Reshaping a minibinder for a NadR/Ttd14 AAA domain-containing protein

The target is a NadR/Ttd14 AAA domain-containing protein from Nitrobacteraceae: MKVINLWAGPGAGKSTTAAGLFFKMKCAGYKVELVTEYAKDLTYERQWALRRCQMHVSREQARRQARLIGQVDFCITDSPLLLGLHYARPRDLPSVQRFVERQWGLYENVNFYLNRVKPYQSYGRSGNEDGARTIDRSLRILLDERGMSYCRLDGDEHAPERILHFLKLTGHLD

The starting minibinder is: SKDFEAMTIDQLKAEAQEIKKEFDDNGGKLPDESYDNAQEILSLLVMKGASPQDPIVEMLLKIIDAQ

Predicted starting complex, target first:
């Protein structure tokens, strides 16, 4: 199974791009499923203690992805399994790393990084913009330090079409 | 080592009580293997449909947070 991973910091359009790409691939007749971010489910359910347990978050994210093996050709996710390396606490990082690296190895991973292109609505909080850009940089460092190949593009309304075009040009859709 | 994935919810809860006993007997600390088991048992309980408000789930979260 091929996994199309969307990498971005918060508010950079990864969930919208994932949904748009899923729509386009379904309309084109591909066997594809969308796996959304489990940590966001815990946020809406107000399960803060469970959300802090990165091992649990990573196990459930991996389970939701692994159940698709042998049933579809593509999985689109806005929560790449290796994203757990960014969120794991230092004491949990060795166990989280062993788990997510093993799960990552089950798939052919195709990686896209979405550039933040939406202007911030300023309402007097400069820290939120700086915090989001810090996360953006940390994710790029994670990708680069691991020697991962990724395609970088703008996280705008055209991102789904550009990703689909890239997948065609690189032979991933054949 | 135990196969927690094959256990029922009731069997996993019994294992969680053994983790609690070890936590208490060790003055609020777990060996690395028991800490890893606590996290696996927690995840399996939730994934098998135990409520996040279940007293055993809340107990495991408190133990894990104390490490």
């Amino acid at each position: 199974m091929k996994v199309i991973n969307l990498w971005a910091g918060p508010g950079a359009g990864k969930s919208t791009t994932a949904a748009g790409l899923f729509f386009k691939m379904k309309c084109a007749g591909y066997k594809v499923e969308l796996v959304t971010e489990y940590a966001k489910d815990l946020t809406y359910e107000r399960q803060w203690a469970l959300r802090r347990c990165q091992m649990h978050v990573s196990r459930e994210q991996a389970r939701r992805q692994a159940r698709l093996i042998g049933q579809v050709d593509f999985c689109i996710t806005d929560s790449p399994l290796l994203l757990g390396l960014h969120y794991a606490r230092p004491r949990d990082l060795p166990s989280v790393q062993r788990f997510v690296e093993r799960q990552w190895g089950l798939y052919e991973n195709v990686n896209f990084y979405l550039n933040r292109v939406k202007p911030y609505q300023s309402y007097g909080r400069s820290g939120n913009e700086d915090g989001a850009r810090t996360i953006d940089r940390s994710l790029r460092i994670l990708l680069d330090e691991r020697g991962m190949s990724y395609c970088r593009l703008d996280g705008d309304e055209h991102a789904p079409e550009r990703i689909l075009h890239f997948l065609k040009l690189t032979g991933h859709l054949d | 080592s135990k196969d927690f994935e094959a256990m029922t919810i009731d069997q996993l809860k019994a294992e969680a009580q053994e983790i609690k006993k070890e936590f208490d007997d060790n003055g609020g600390k777990l060996p690395d293997e028991s800490y890893d088991n606590a996290q696996e048992i927690l995840s399996l309980l939730v994934m098998k449909g135990a409520s996040p408000q279940d007293p055993i789930v809340e107990m495991l979260l408190k133990i894990i947070d104390a490490q």

All structures and binding outcomes here are a computer model's predictions, not measurements.

The first candidate changes the binder by Gln17Glu and Met47Leu, and ranks lower than the start. Position 17, in helix 1, makes no lasting target contact either way, while leucine at 47, in helix 2, rests against target Arg63 as methionine did. Binder Gln67 alters its hydrogen bonding to target Arg91, but the contacts offer no clear explanation. The start remains the running best.

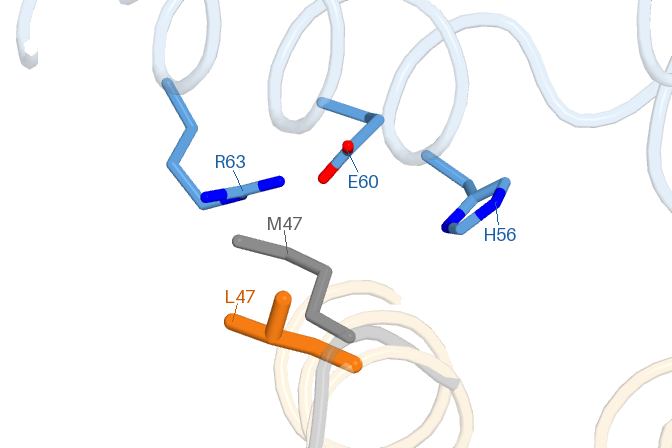
Met47Leu with target His56, Glu60 and Arg63, showing the old side chain in gray, the new in orange and target residues in blue. Here and below, any dashes link polar atoms that lie close in one sampled model; a bond that most other predictions lack is treated as absent in the text.

Gln39His with Pro52Thr is predicted to diminish binding. Histidine keeps helix 2's contact with target Met55, and the loop threonine adds a hydrogen bond to target Gln47 and contact with Leu50. However, binder Ser43 stops packing against target His56, and binder Asp65 loses its salt bridge to target Arg52. Those losses may outweigh the gains.

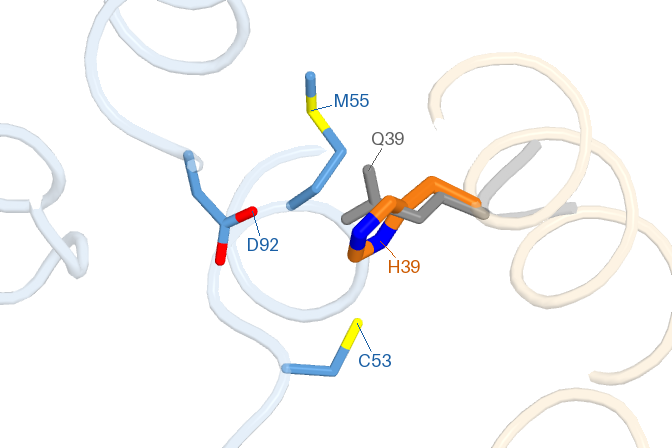
Gln39His with target Cys53, Met55 and Asp92.

Ser43Ile with Gln67Ile scores far below the start, and the binder cannot be placed reliably. The serine had hydrogen-bonded to target His56, and the terminal glutamine had a backbone hydrogen bond with target Arg91. Isoleucine has no hydroxyl to replace serine's, which may contribute.

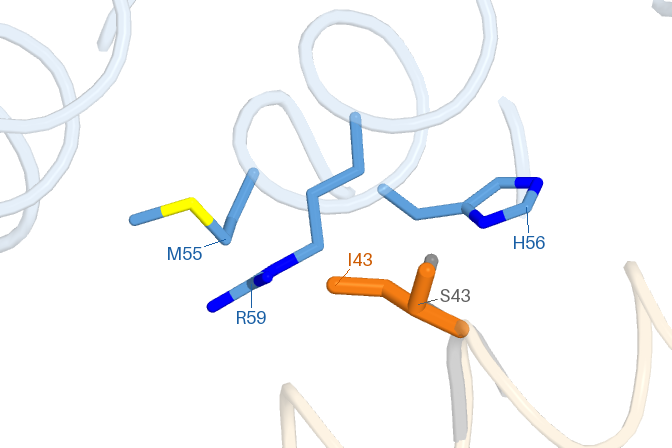
Ser43Ile laid onto the earlier pose, with target Met55, His56 and Arg59.

For Tyr35Leu with Glu40Phe, predicted affinity is far lower, and no dependable complex emerges. In helix 2, the tyrosine had hydrogen-bonded to target Asp92 and the glutamate lay against target Arg59. Purely hydrophobic replacements probably suit these charged partners poorly.

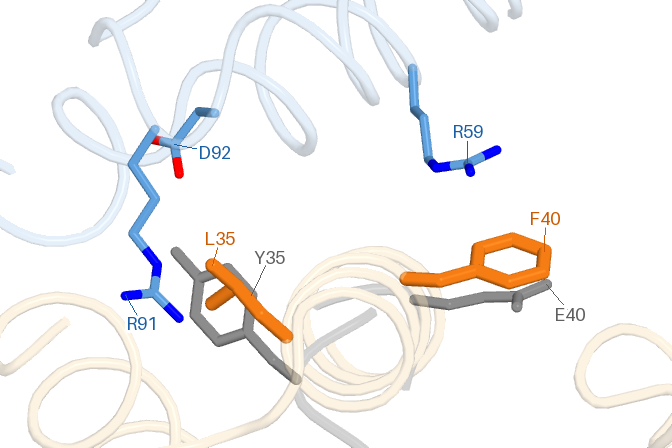
Tyr35Leu and Glu40Phe with target Arg59, Arg91 and Asp92.

Glu40Arg with Leu61Phe ranks far worse, leaving the binder's placement uncertain. Arginine would bring a positive charge beside target Arg59, and phenylalanine may crowd the spot where helix 3's leucine met target Ala49 and Leu50.

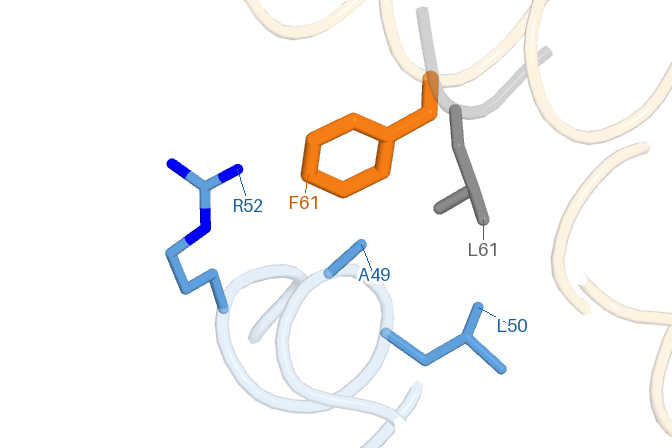
Leu61Phe with target Ala49, Leu50 and Arg52.

Gln39Lys with Pro52Glu is predicted to diminish binding sharply, with no trustworthy arrangement to inspect. Both introduce charge where neutral residues touched target Met55 and Gln47, and partly burying those charges could be costly.

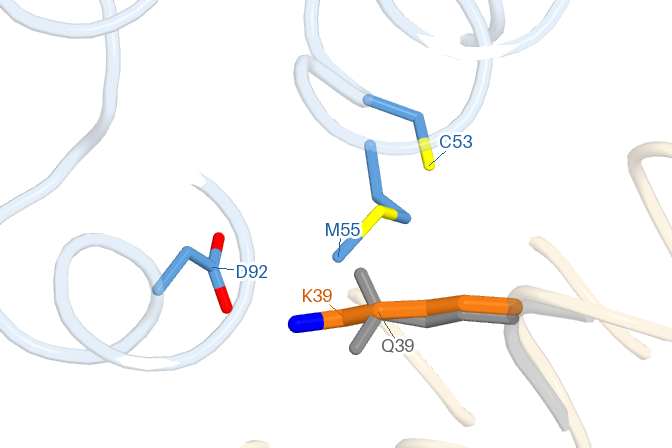
Gln39Lys laid onto the earlier pose, with target Cys53, Met55 and Asp92.

Leu61Phe returns alongside Asp65Glu, and the candidate scores below the start. Phenylalanine keeps contact with target Ala49 but loses Leu50. Glutamate, also in helix 3, only grazes target Arg52, where aspartate formed a salt bridge. Keeping a charge does not guarantee keeping its pairing.

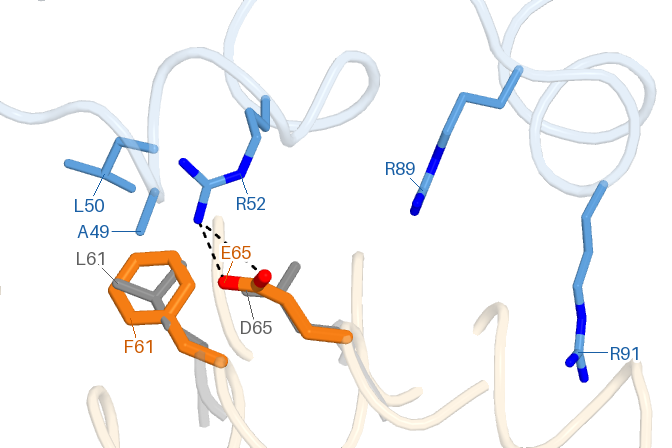
Leu61Phe and Asp65Glu with target Ala49, Leu50 and Arg52.

Ala38Leu with Ser43Trp is predicted to boost binding and becomes the running best. Position 38, in helix 2, has no persistent target contact before or after. Tryptophan trades serine's contacts with target His56 for packing against Arg59, Glu60 and Arg63, plus a hydrogen bond to Glu60. Its broad ring can cover the carbon stretches of charged side chains while donating a hydrogen bond, a plausible benefit, though neither change is tested alone. Binder Ile64 also gains contacts with target Cys53 and Arg89, while binder Gln67 loses its backbone bond to target Arg91.

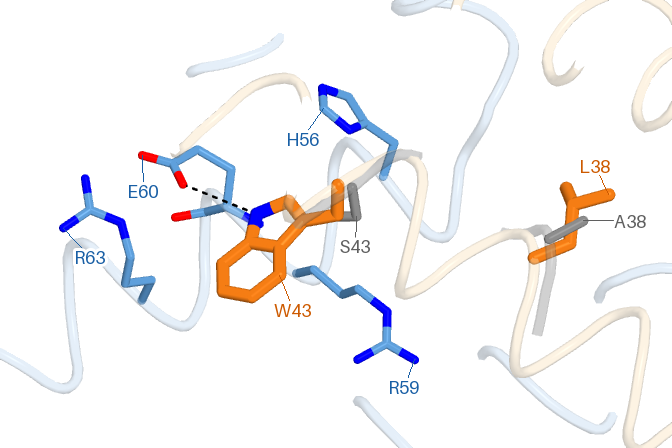
Ser43Trp and Ala38Leu with target His56, Arg59, Glu60 and Arg63.

Gln39Phe with Trp43Asn ranks far below the new running best and yields no reliable pose. Asparagine is probably too small to span target Arg59, Glu60 and Arg63, while phenylalanine may fit less well than glutamine against target Met55.

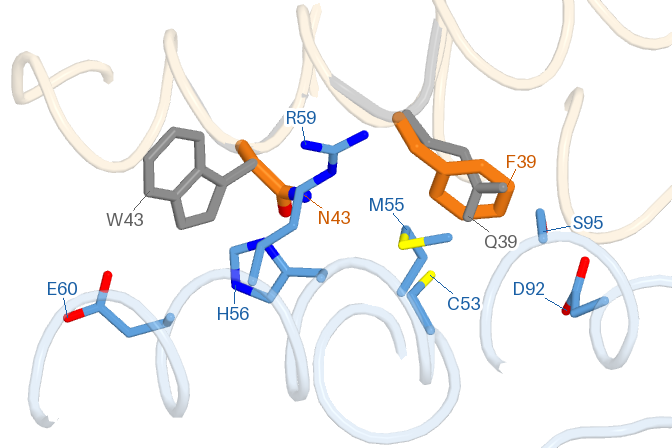
Trp43Asn and Gln39Phe laid onto the earlier pose, with target Met55, Arg59 and Glu60.

With Leu61Asn and Ile64Met, predicted affinity is much lower and the docking is unresolved. Asparagine puts a polar amide where leucine met hydrophobic target Ala49 and Leu50, and flexible methionine replaces branched isoleucine beside target Cys53. Either could loosen helix 3's fit.

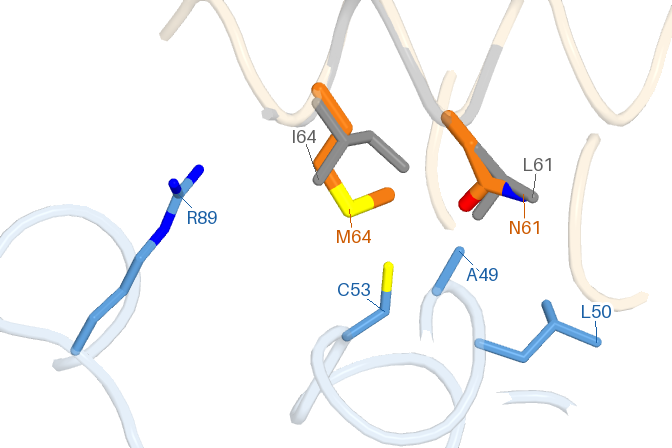
Ile64Met and Leu61Asn laid onto the earlier pose, with target Ala49, Leu50, Cys53 and Arg89.

Gln39Asn with Trp43Gln scores far below the running best, without a convincing complex. The side chain facing target Met55 shortens, and the ring against target Arg59, Glu60 and Arg63 disappears. Glutamine can still donate a hydrogen bond, so the ring's surface may be what is missed.

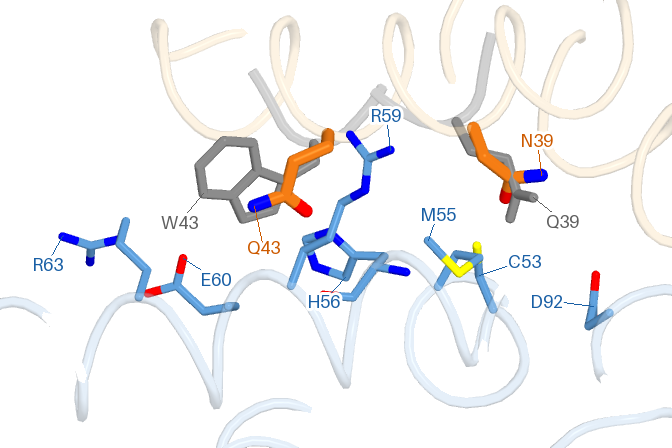
Trp43Gln and Gln39Asn with target Met55, Arg59, Glu60 and Arg63.

Met47Ala with Gln53Glu ranks higher, and both changes carry forward. The methionine, by now lying against target Glu60, gives way to an alanine with no stable target contact. Binder loop position 53 only brushes target Gln47 in either form. The contacts do not explain the gain, although a smaller residue at 47 might leave binder Trp43 more room.

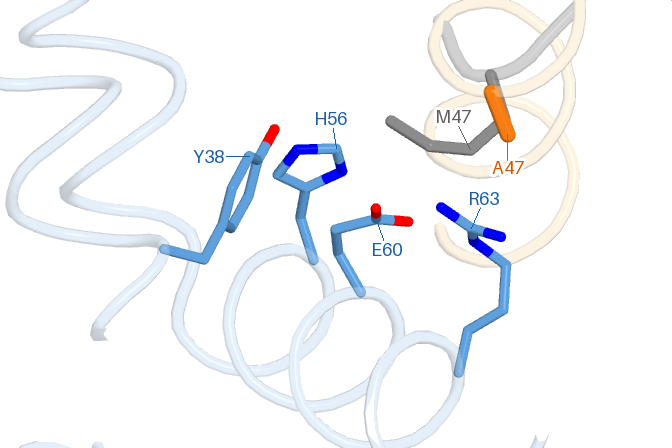
Met47Ala with target Tyr38, His56, Glu60 and Arg63.

Tyr35Ser with Glu40Gln is predicted to diminish binding greatly. In the running best, the tyrosine hydrogen-bonds to target Arg89 and Asp92 and leans on Arg91, while the glutamate meets target Arg59. Neither replacement holds a target contact, and the binder sits differently. Lost reach at 35 and lost charge at 40 could both matter.

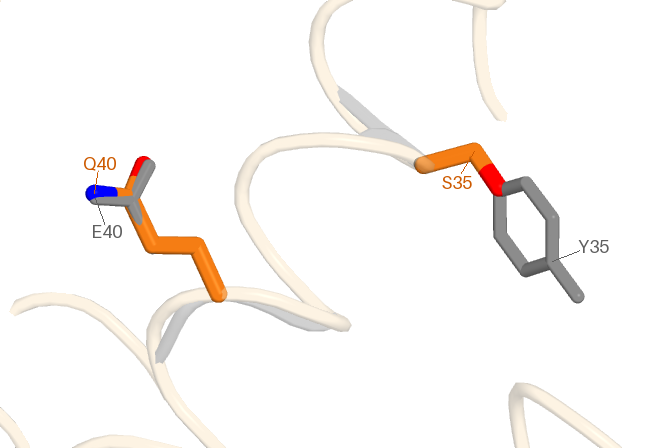
Tyr35Ser and Glu40Gln, with the old binder laid onto the new pose.

Pro52Val with Ile64Leu ranks far worse. Valine keeps target Gln47 and adds Leu50, but binder Val46 loses its own contact with that leucine. At 64, leucine scarcely reaches target Cys53, and the backbone hydrogen bond to target Arg89 is gone. Proline's rigidity or isoleucine's branching may help seat the binder.

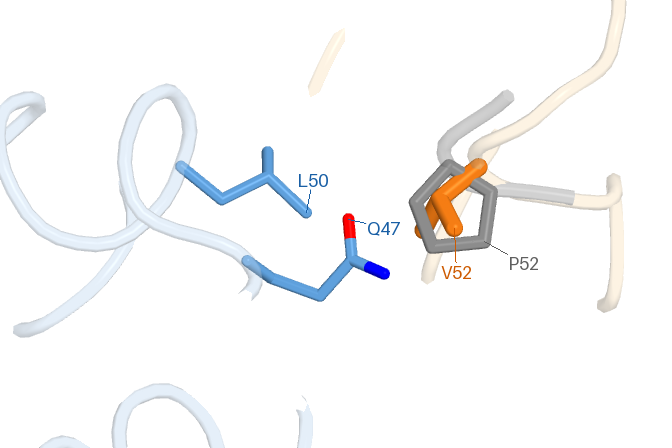
Pro52Val with target Gln47 and Leu50.

For Tyr35Asp with Ile64Thr, predicted affinity is far lower. Aspartate loses the tyrosine's contacts, and threonine only skims target Cys53 and Arg89. Binder Asp32 loses its salt bridge to target Arg91, and binder Leu42 leaves target Leu50. New salt bridges, from binder Asp36 and Asp65 to target Arg98 and Arg89 respectively, apparently cannot compensate.

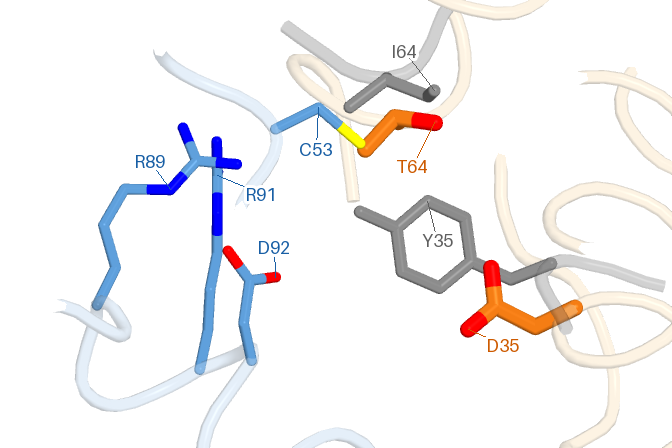
Tyr35Asp and Ile64Thr with target Cys53, Arg89, Arg91 and Asp92.

Leu30Lys with Asp32Pro scores far below the running best, and its placement is unclear. The loop leucine had lightly touched target Arg91, which lysine might repel. Proline removes the acid paired with that arginine and may also alter helix 2.

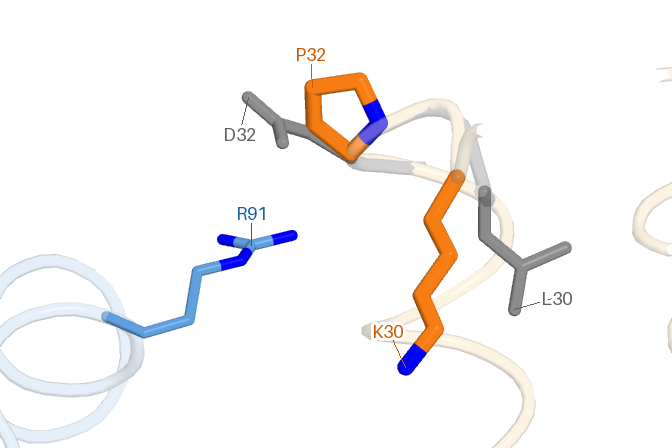
Asp32Pro and Leu30Lys laid onto the earlier pose, with target Arg91.

Asp32Thr with Asp36Glu ranks far lower, with no credible pose. Neutral threonine cannot form the salt bridge to target Arg91, and glutamate lengthens a helix 2 residue that only grazed target Arg59, Ser95 and Arg98. Losing the charge at 32 is a plausible cause, shared with the previous candidate.

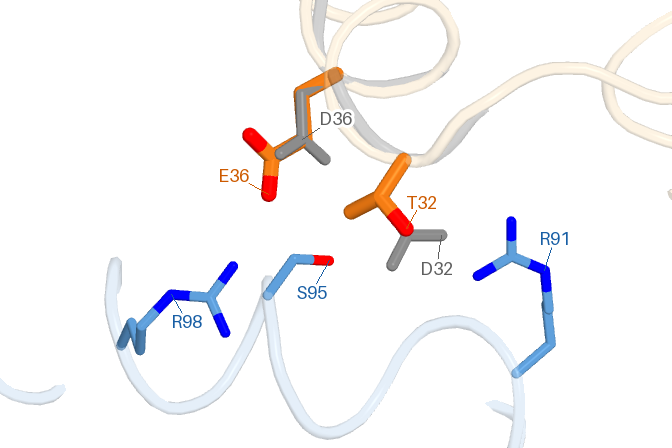
Asp36Glu and Asp32Thr laid onto the earlier pose, with target Arg91, Ser95 and Arg98.

Glu58Gln with Leu61Ile is predicted to boost binding, and both helix 3 changes are kept. Position 58 has no consistent target contact in either form. Isoleucine retains target Ala49 and Leu50 and adds Cys53, which binder Leu42 now also reaches. A snugger hydrophobic cluster may explain the gain, though removing the charge at 58 could contribute.

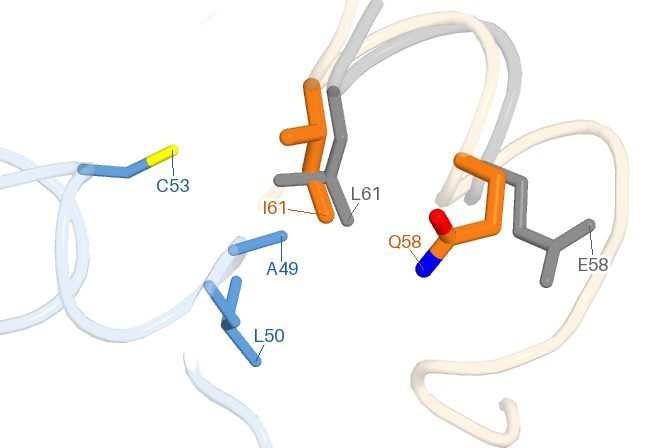
Leu61Ile and Glu58Gln with target Ala49, Leu50 and Cys53.

That candidate is the overall best and ranks far better than the start. It carries Ala38Leu, Ser43Trp, Met47Ala, Gln53Glu, Glu58Gln and Leu61Ile, and its interface is predicted with confidence.

Its sequence is: SKDFEAMTIDQLKAEAQEIKKEFDDNGGKLPDESYDNLQEILWLLVAKGASPEDPIVQMLIKIIDAQ

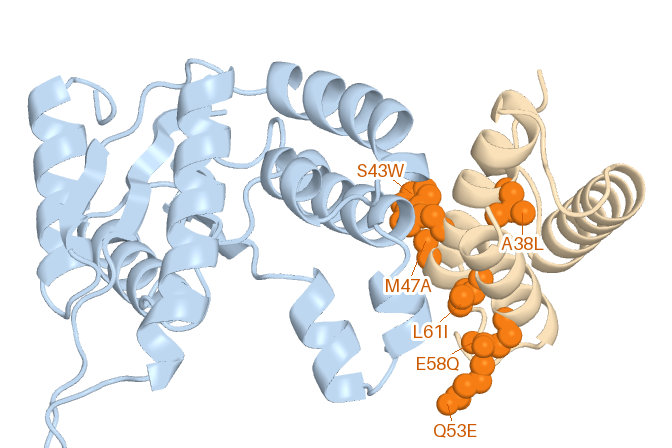
The final complex, with the target pale blue, the binder pale orange and side chains that differ from the start as orange spheres.

Against this target, the predictions favor a hydrophobic center built from binder helices 2 and 3 and the loop between them. Binder Leu42, Val46, Pro52, Ile61 and Ile64 together cover target Ala49, Leu50 and Cys53, with isoleucine favored at 61 and 64, while binder Gln39 lies against target Met55. The charged surfaces nearby appear to suit aromatic residues that can also hydrogen-bond: binder Trp43 for target Arg59, Glu60 and Arg63, and binder Tyr35 for target Arg89, Arg91 and Asp92. Acids complete the interface, with binder Asp32, Asp36 and Asp65 pairing with target Arg91, Arg98 and Arg52 respectively, and binder Glu40 resting against target Arg59.

Because the changes come in pairs, each single-position preference is an inference. With that limit, the predictions favor alanine at binder position 47 and keeping Gln39 and Pro52. They argue against replacing the aromatics at 35 and 43, removing the acids at 32 and 40, lengthening Asp65, putting an aromatic or polar residue at 61, or exchanging Ile64 even for a similar hydrophobic side chain.